Client: How does a small protein grip a surface that mixes aromatic and aliphatic patches with charged side chains and exposed loop backbone? That is the problem posed by this site on ribosomal-protein-alanine N-acetyltransferase from the TACK group, and I have a 69-residue minibinder to work from.

Target sequence: MQVAFRRATDRDIEEIARLERSLFGVDAYSRSLLHYLLRNADFFEVAVDEGRGLVVGYIIGEVRGSVGHLISIGVDRRYQRRGIGSGLLGRFIGFLKERGVGKAYLEVSVNNSQAVRFYEKHGFRVLGRVGSYYSDGSDAYVMLLEL

Starting binder: EERREFIRELFKEFRAYYGFPDREEIEELVERFFEWLENNEEFPGDPDDFNQRELAQLAWFFLLEEARR

In silico complex, binder last:
């Protein structure tokens, strides 16, 4: 399996929306918001299975002044645990470092222990919580990475 | 109403965690956010269809735009 990383385009939005729905359910970003993010976010890449021509992962991030913000990251469930998520995140972190960004933040469900462990493996630490962030009333952790 | 309460609390948290200046009344900021959202031509369709995670992300973008003024 060969996976390539590249900038997202409008043609990718349908596949990204499908992945968002699979991973986030009722809290998934809509096609409308994904198009907005494609035009307005600072970093938007996809991971592609080159043999099949399929989008199997995506990452969206932005820079606000001297701070980075990870908006979303997702990997097709059938392709998880193969380093794709680490590859996507590593490219975003590299993008931040190239710009002299010293900190990155993200929000993640307190109930998503797998994602929390993934971010901790990459140096993120829980900084705090935001109450009732998701549709089911669950909180989000705010996690911080110092670069 | 519930959406306004969510955004109100979210703006308080954003000031606390991310260091936004704490000189504006939260209610005025909330009112301007929803006005910005309703008048944003990049969002065809009804803003009431955005879920909470989407609203939170739009709140981030709104604060970025306000910080640039």
């Amino acid at each position: 399996m060969q996976v390539a990383f590249r900038r997202a385009t409008d043609r990718d939005i349908e596949e990204i929306a499908r992945l968002e729905r699979s991973l986030f359910g009722v809290d998934a970003y809509s096609r409308s918001l994904l198009h907005y993010l494609l035009r307005n976010a600072d970093f938007f890449e996809v991971a592609v299975d080159e043999g099949r021509g399929l989008v199997v992962g995506y990452i969206i991030g932005e820079v606000r002044g001297s701070v980075g913000h990870l908006i979303s990251i997702g990997v097709d469930r059938r392709y998880q645990r193969r380093g794709i998520g680490s590859g996507l995140l590593g490219r975003f972190i590299g993008f931040l470092k190239e710009r002299g960004v010293g900190k990155a933040y993200l929000e993640v469900s307190v109930n998503n222990s797998q994602a929390v462990r993934f971010y901790e493996k990459h140096g993120f630490r829980v900084l705090g919580r935001v109450g009732s962030y998701y549709s089911d009333g669950s909180d989000a952790y705010v996690m911080l990475l110092e670069l | 109403e519930e959406r306004r309460e969510f955004i109100r609390e979210l703006f308080k948290e954003f000031r606390a965690y991310y260091g936004f200046p704490d000189r504006e009344e939260i209610e005025e900021l909330v009112e301007r956010f929803f006005e910005w959202l309703e008048n944003n031509e990049e969002f065809p369709g009804d803003p009431d269809d955005f879920n909470q995670r989407e609203l939170a992300q739009l709140a981030w973008f709104f604060l970025l735009e306000e910080a640039r003024r």

Consultant: Nonpolar patches generally need covering, while polar groups need partners to replace the water they lose. Every structure and outcome here is a computer prediction, not a measurement. Each variant is compared with the baseline, the best design up to that point.

Client: What happens on changing the binder's arginine 53 to tyrosine?

Consultant: That is predicted to weaken binding greatly. Arg53, in the third helix, forms a salt bridge with the target's Glu20 and hydrogen bonds to its Ser72 and Asp27 backbone. Tyrosine still lies against the target's Tyr29 and Tyr134 but makes none of those bonds, suggesting that packing cannot replace arginine's charged tip.

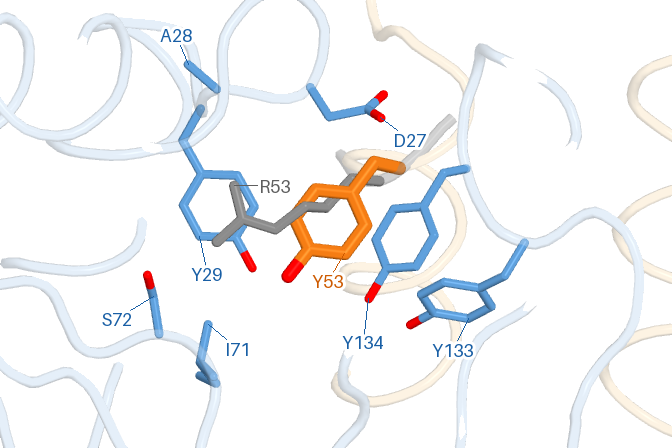
Arginine 53 to tyrosine near the target's Asp27, Tyr29 and Ser72, with the old side chain gray, the new one orange and target residues blue. Throughout, dashed lines are the polar contacts of just the one model drawn; a bond that most other predictions lack is treated as absent in the text.

Client: And glutamate 42 to leucine with leucine 58 to asparagine?

Consultant: The pair comes out far behind in the prediction. In the binder's loop, Glu42 rests on the target's Tyr36 and hydrogen bonds to its Asn40, whereas leucine only grazes Tyr36. In the third helix, Leu58 covers the target's Leu33 and Tyr36, and asparagine finds no lasting contact. Either loss could be responsible.

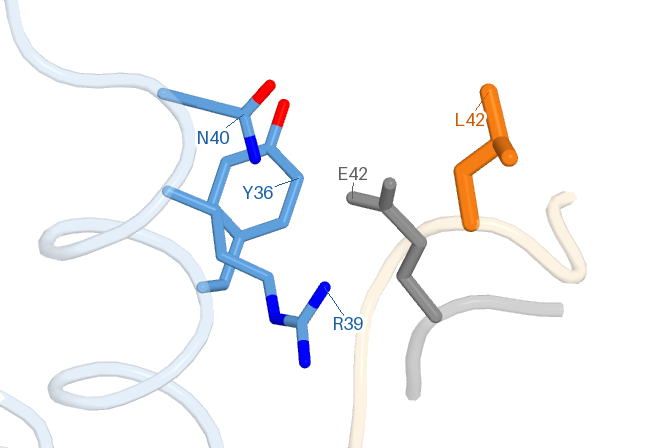
Glutamate 42 to leucine beside the target's Tyr36, Arg39 and Asn40.

Client: What about phenylalanine 43 to tryptophan and asparagine 51 to tyrosine?

Consultant: The predicted effect is strongly negative. Either ring at loop position 43 meets the target's Tyr36, though the binder's Leu58 now loses that contact. Asn51, just before the third helix, hydrogen bonds to the backbone of the target's Val26 and Ala28, while tyrosine holds nothing steadily. A small amide probably fits that loop better.

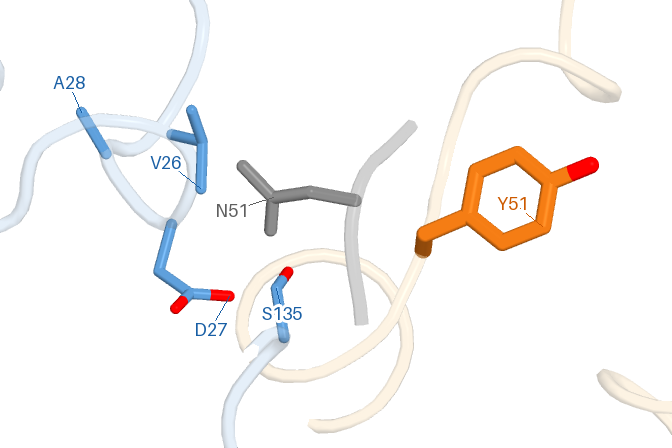
Asparagine 51 to tyrosine beside the target's Val26, Asp27 and Ala28.

Client: In the first helix, how do glutamate 13 to arginine and tyrosine 17 to histidine fare?

Consultant: They underperform in silico. Arg13 keeps glutamate's contact with the target's Val130 and bonds to its Arg129 backbone. His17 gains a backbone bond with the target's Tyr105 and retains Leu127, but gives up tyrosine's reach to Gly128, Arg129 and Val142. The smaller ring may cover these strands too thinly.

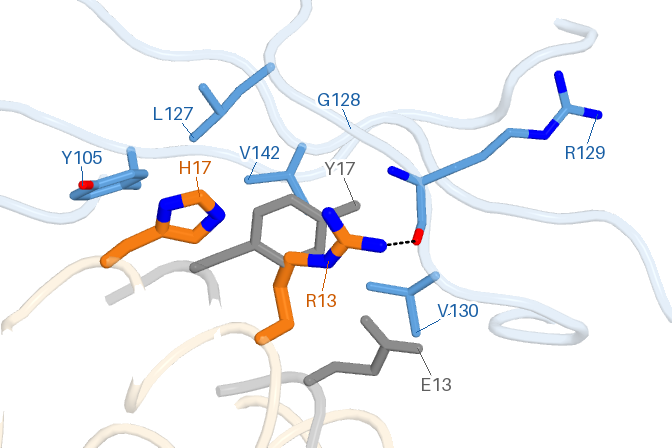
Glutamate 13 to arginine and tyrosine 17 to histidine near the target's Leu127, Val130 and Val142.

Client: Suppose we take asparagine 51 to histidine and alanine 56 to methionine.

Consultant: That is predicted to be very harmful. His51 still bonds to the target's backbone, at Asp27 and Ala28 instead of Val26 and Ala28. Met56, in the third helix, extends alanine's contact with the target's Tyr133 to Glu107. Meanwhile the binder's Leu10 leaves that tyrosine and its Gln52 loses bonds nearby, which could reflect crowding by methionine.

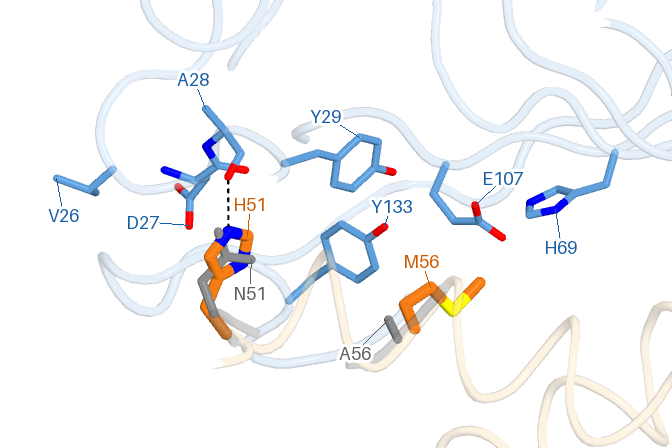
Asparagine 51 to histidine and alanine 56 to methionine near the target's Asp27, Glu107 and Tyr133.

Client: What of tryptophan 36 to serine with glutamine 52 to threonine?

Consultant: This variant comes out behind in the prediction. The binder's Trp36, in the second helix, only brushes the target's Tyr36, and serine loses even that. Gln52, starting the third helix, hydrogen bonds to the target's backbone from Ser132 to Tyr134. Threonine merely leans on Tyr133, apparently too short to make those bonds.

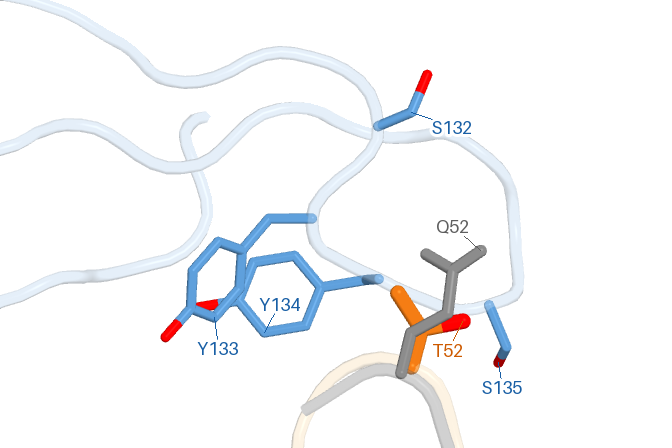
Glutamine 52 to threonine beside the target's Ser132, Tyr133 and Tyr134.

Client: And phenylalanine 43 to leucine?

Consultant: It is predicted to strengthen binding, so Leu43 enters the baseline. Leucine sits against the target's Tyr36 as phenylalanine does, so an aromatic ring seems unnecessary. The binder's Trp60 also gains a hydrogen bond to the target's Glu62, but the contacts do not clearly explain the gain.

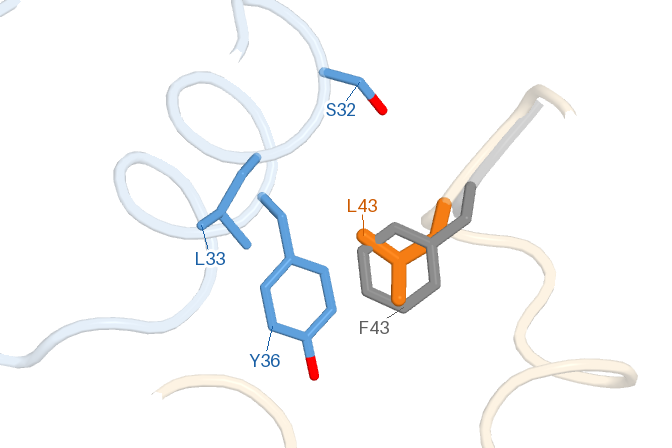
Phenylalanine 43 to leucine near the target's Ser32, Leu33 and Tyr36.

Client: How about phenylalanine 6 to methionine and phenylalanine 20 to aspartate?

Consultant: The predicted effect is negative. Phe6, in the first helix, lies on the target's Tyr133, which methionine only skims. Phe20, in the following loop, rests on the target's Arg64, and aspartate makes no stable contact despite its opposite charge. Both rings may supply useful flat surface.

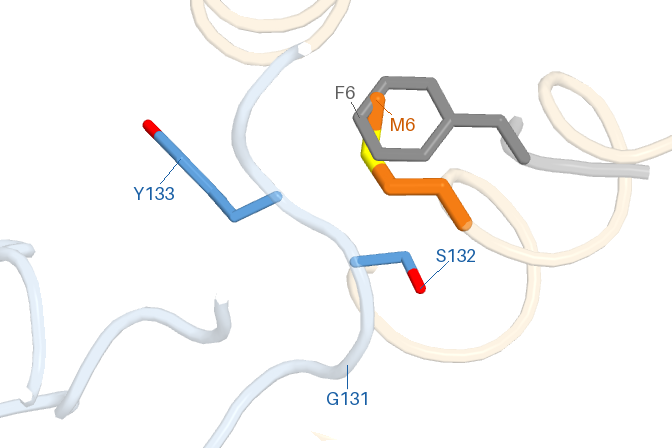
Phenylalanine 6 to methionine beside the target's Gly131, Ser132 and Tyr133.

Client: What do glutamate 54 to arginine and phenylalanine 61 to asparagine do?

Consultant: They underperform severely in silico, with no reliable binding arrangement to inspect. Both lie in the third helix. In the baseline, Glu54 hydrogen bonds to the side chain and backbone of the target's Ser30, and Phe61 nestles among its Tyr36, Leu37 and Ile71. Reversing the charge or removing the nonpolar ring could each be costly.

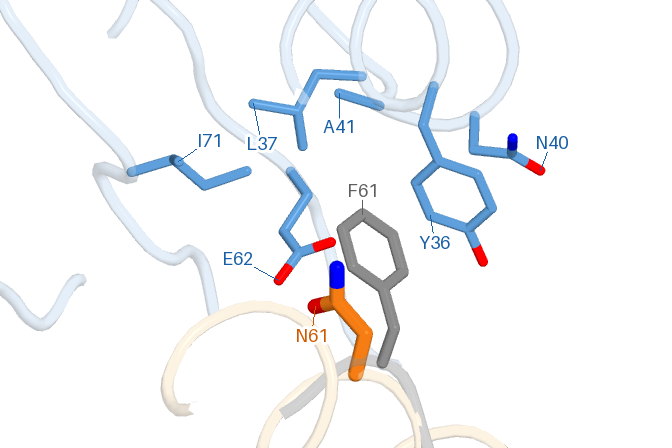
Phenylalanine 61 to asparagine near the target's Tyr36, Leu37 and Ile71, with the variant laid onto the earlier design's pose.

Client: And glutamate 13 to histidine with tyrosine 17 to aspartate?

Consultant: Together they are predicted to be harmful. His13 keeps the contact with the target's Val130 and adds Val142. Asp17, however, abandons tyrosine's contacts with the target's Leu127, Gly128 and Val142 and scarcely reaches Tyr105. A short, charged side chain is probably a poor cover for that nonpolar patch.

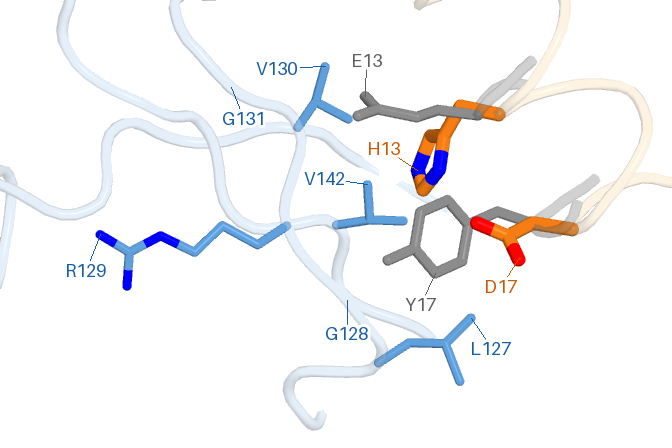
Glutamate 13 to histidine and tyrosine 17 to aspartate near the target's Leu127, Val130 and Val142.

Client: What about tryptophan 60 to tyrosine and leucine 64 to glutamate, in the third helix?

Consultant: The pair comes out ahead in the prediction, and both join the baseline. Tyr60 lies against the target's Glu62 and His69 without tryptophan's hydrogen bonds to them. Glu64 keeps leucine's contact with the target's Arg64 but brings a like charge near Glu62. These contacts offer no evident reason for the gain.

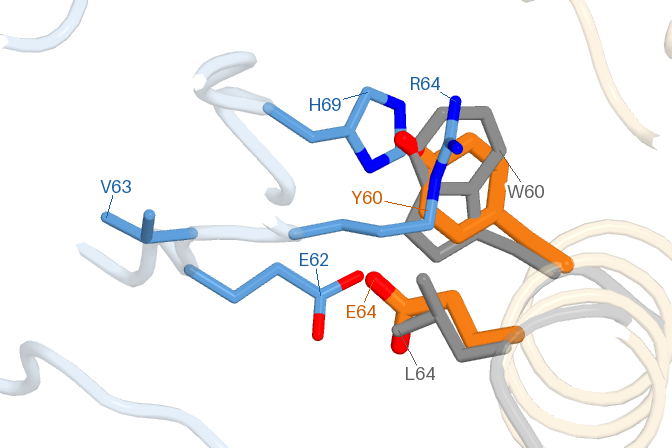
Tryptophan 60 to tyrosine and leucine 64 to glutamate beside the target's Glu62, Arg64 and His69.

Client: What does leucine 58 to proline do?

Consultant: It is predicted to weaken binding drastically, and no dependable pose emerges. Leucine's cover of the target's Leu33 and Tyr36 is removed, and proline, lacking a backbone amide hydrogen, may also distort the third helix. The earlier variant with asparagine here is likewise consistent with a need for nonpolar bulk.

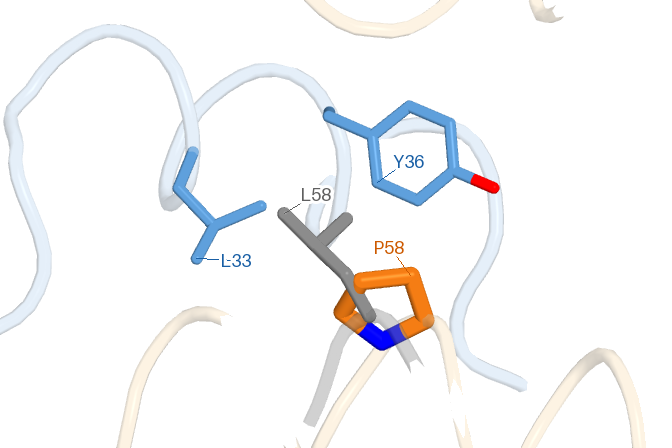
Leucine 58 to proline beside the target's Leu33 and Tyr36.

Client: How do glutamine 52 to asparagine and glutamine 57 to glutamate compare?

Consultant: They come out behind in the prediction. The shorter Asn52 keeps the bond to the target's Ser132 backbone but loses those to Tyr133 and Tyr134. Glu57, in the middle of the third helix, retains glutamine's packing on the target's Tyr29 and Ile71 and forms a salt bridge with Arg64, but sits near the negative Glu107.

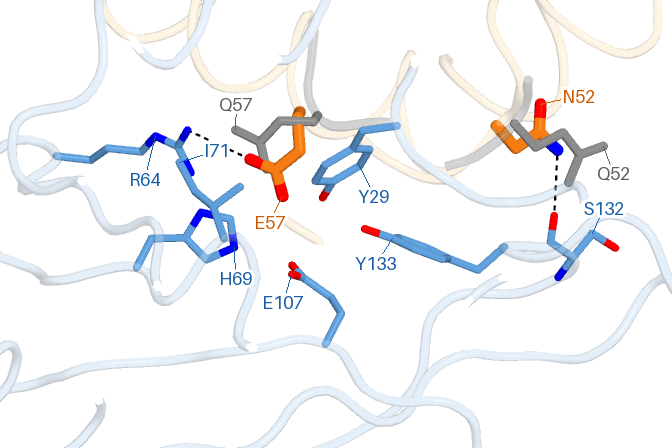
Glutamine 52 to asparagine and glutamine 57 to glutamate near the target's Arg64, Glu107 and Ser132.

Client: And phenylalanine 14 to arginine with glutamine 57 to glutamate?

Consultant: This variant underperforms in silico. Phe14, in the first helix, hardly meets the target, whereas arginine forms a salt bridge with its Glu107. Glu57 pairs with the target's Arg64 and bonds to His69, but leaves Tyr29 and again approaches Glu107. The new charge pairs may not repay the water and packing they displace.

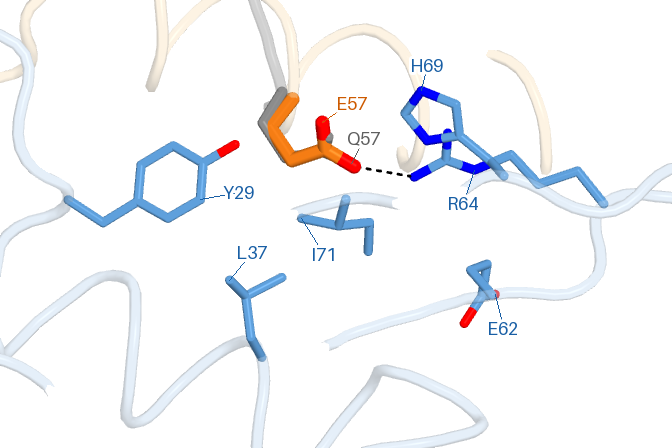
Glutamine 57 to glutamate near the target's Tyr29, Arg64 and His69.

Client: What about aspartate 46 to histidine?

Consultant: That is predicted to be harmless, with about the same result, and the baseline keeps Asp46. Neither side chain at this loop position stays in touch with the target, which presumably explains the indifference despite small shifts elsewhere.

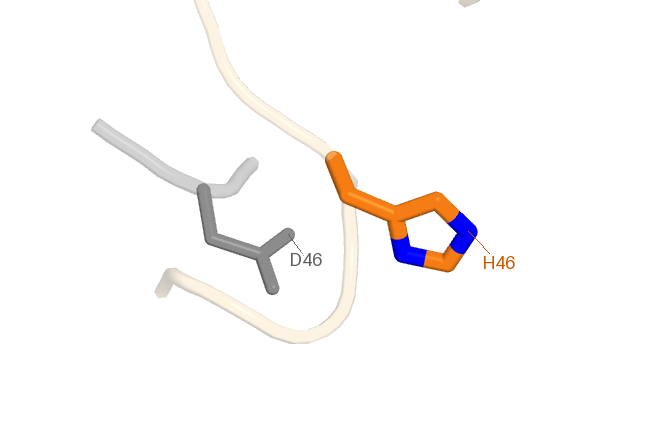
Aspartate 46 to histidine, with the old binder laid onto the new pose and no target residue close enough to draw.

Client: And glutamine 57 to glutamate alone?

Consultant: The predicted effect is negative. Glu57 bridges to the target's Arg64 and keeps Ile71, but loses glutamine's contact with Tyr29. All the variants carrying it fall behind despite that salt bridge, so I infer that a partly buried position near the target's acidic residues suits a neutral amide better.

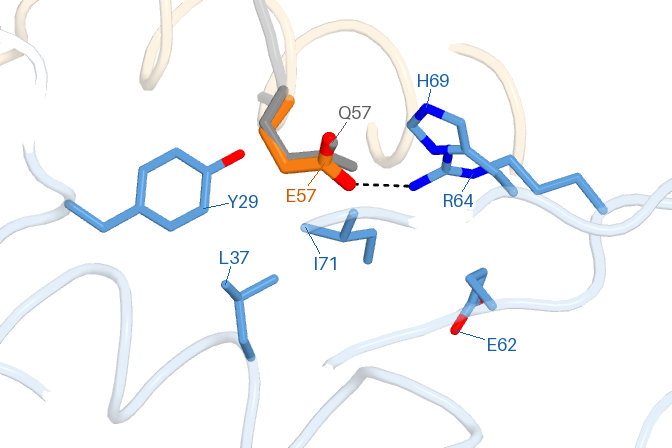
Glutamine 57 to glutamate among the target's Tyr29, Glu62, Arg64 and Ile71.

Client: What happens with glutamate 13 to histidine and glutamate 64 to leucine?

Consultant: They are predicted to be helpful, and both enter the baseline. His13 hydrogen bonds to the target's Glu107 and packs on Val142 as well as Val130. The restored Leu64 lies against the target's Glu62 and Arg64, removing the like-charge encounter. Either could drive the gain, and the earlier setback with His13 now looks more attributable to Asp17.

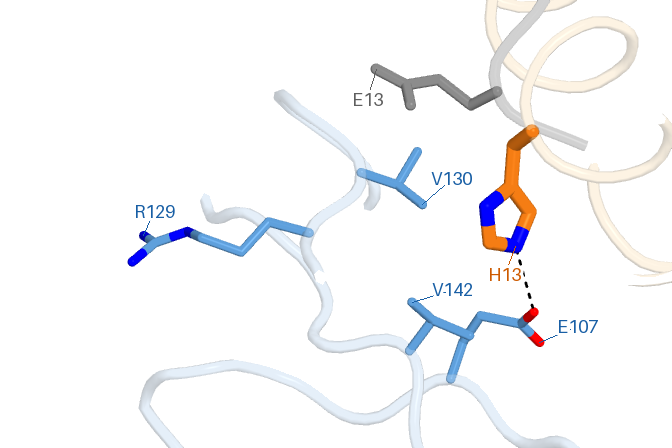
Glutamate 13 to histidine near the target's Glu107, Val130 and Val142.

Client: And phenylalanine 14 to arginine with glutamine 52 to asparagine?

Consultant: These are predicted to weaken binding. Phe14 only grazes the target, and this time arginine finds no steady partner, while the binder's His13 loses its hold on the target's Glu107. Asn52 again bonds to the target's Ser132 backbone but not to Tyr133 or Tyr134, suggesting that glutamine's length matters.

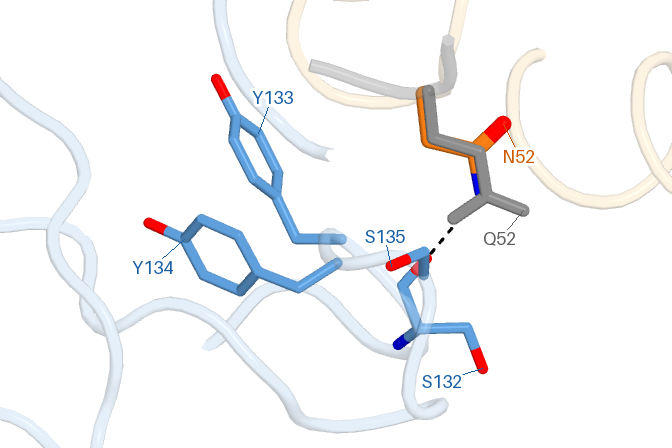
Glutamine 52 to asparagine beside the target's Ser132, Tyr133 and Tyr134.

Client: Which design is best overall?

Consultant: The one carrying glutamate 13 to histidine, phenylalanine 43 to leucine and tryptophan 60 to tyrosine, with Leu64 as at the start. It comes out far ahead of the starting binder in the prediction, with a confidently modelled interface.

Final binder: EERREFIRELFKHFRAYYGFPDREEIEELVERFFEWLENNEELPGDPDDFNQRELAQLAYFFLLEEARR

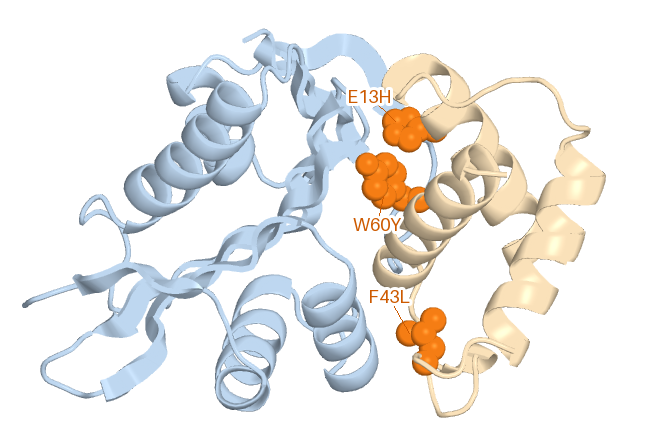
The whole final complex, with the target pale blue, the binder pale orange and side chains that differ from the start as orange spheres.

Client: So what does this target want from a binder?

Consultant: The predictions favor a third helix that combines well-placed polar groups with nonpolar cover. The binder's Arg53 supplies a positive charge for the target's Glu20, and its Gln57 is best left neutral. Its Asn51, Gln52 and Glu54 bond to the target's loops, while its Leu58 and Phe61, with Leu43 from the loop, cover the patch around the target's Tyr36.

In the first helix, the predictions favor the binder's aromatic Tyr17 over the target's Leu127 and Val142, and His13 beside the target's Glu107. Further along, the binder's Tyr60 and Leu64 offer uncharged surface to the target's Glu62. Many of these preferences rest on paired replacements, so individual credit is uncertain.

The predictions argue against proline in the third helix, small polar residues on nonpolar patches, shortening the binder's Gln52, enlarging its Asn51 or Ala56, and adding a charge simply because a salt bridge can form.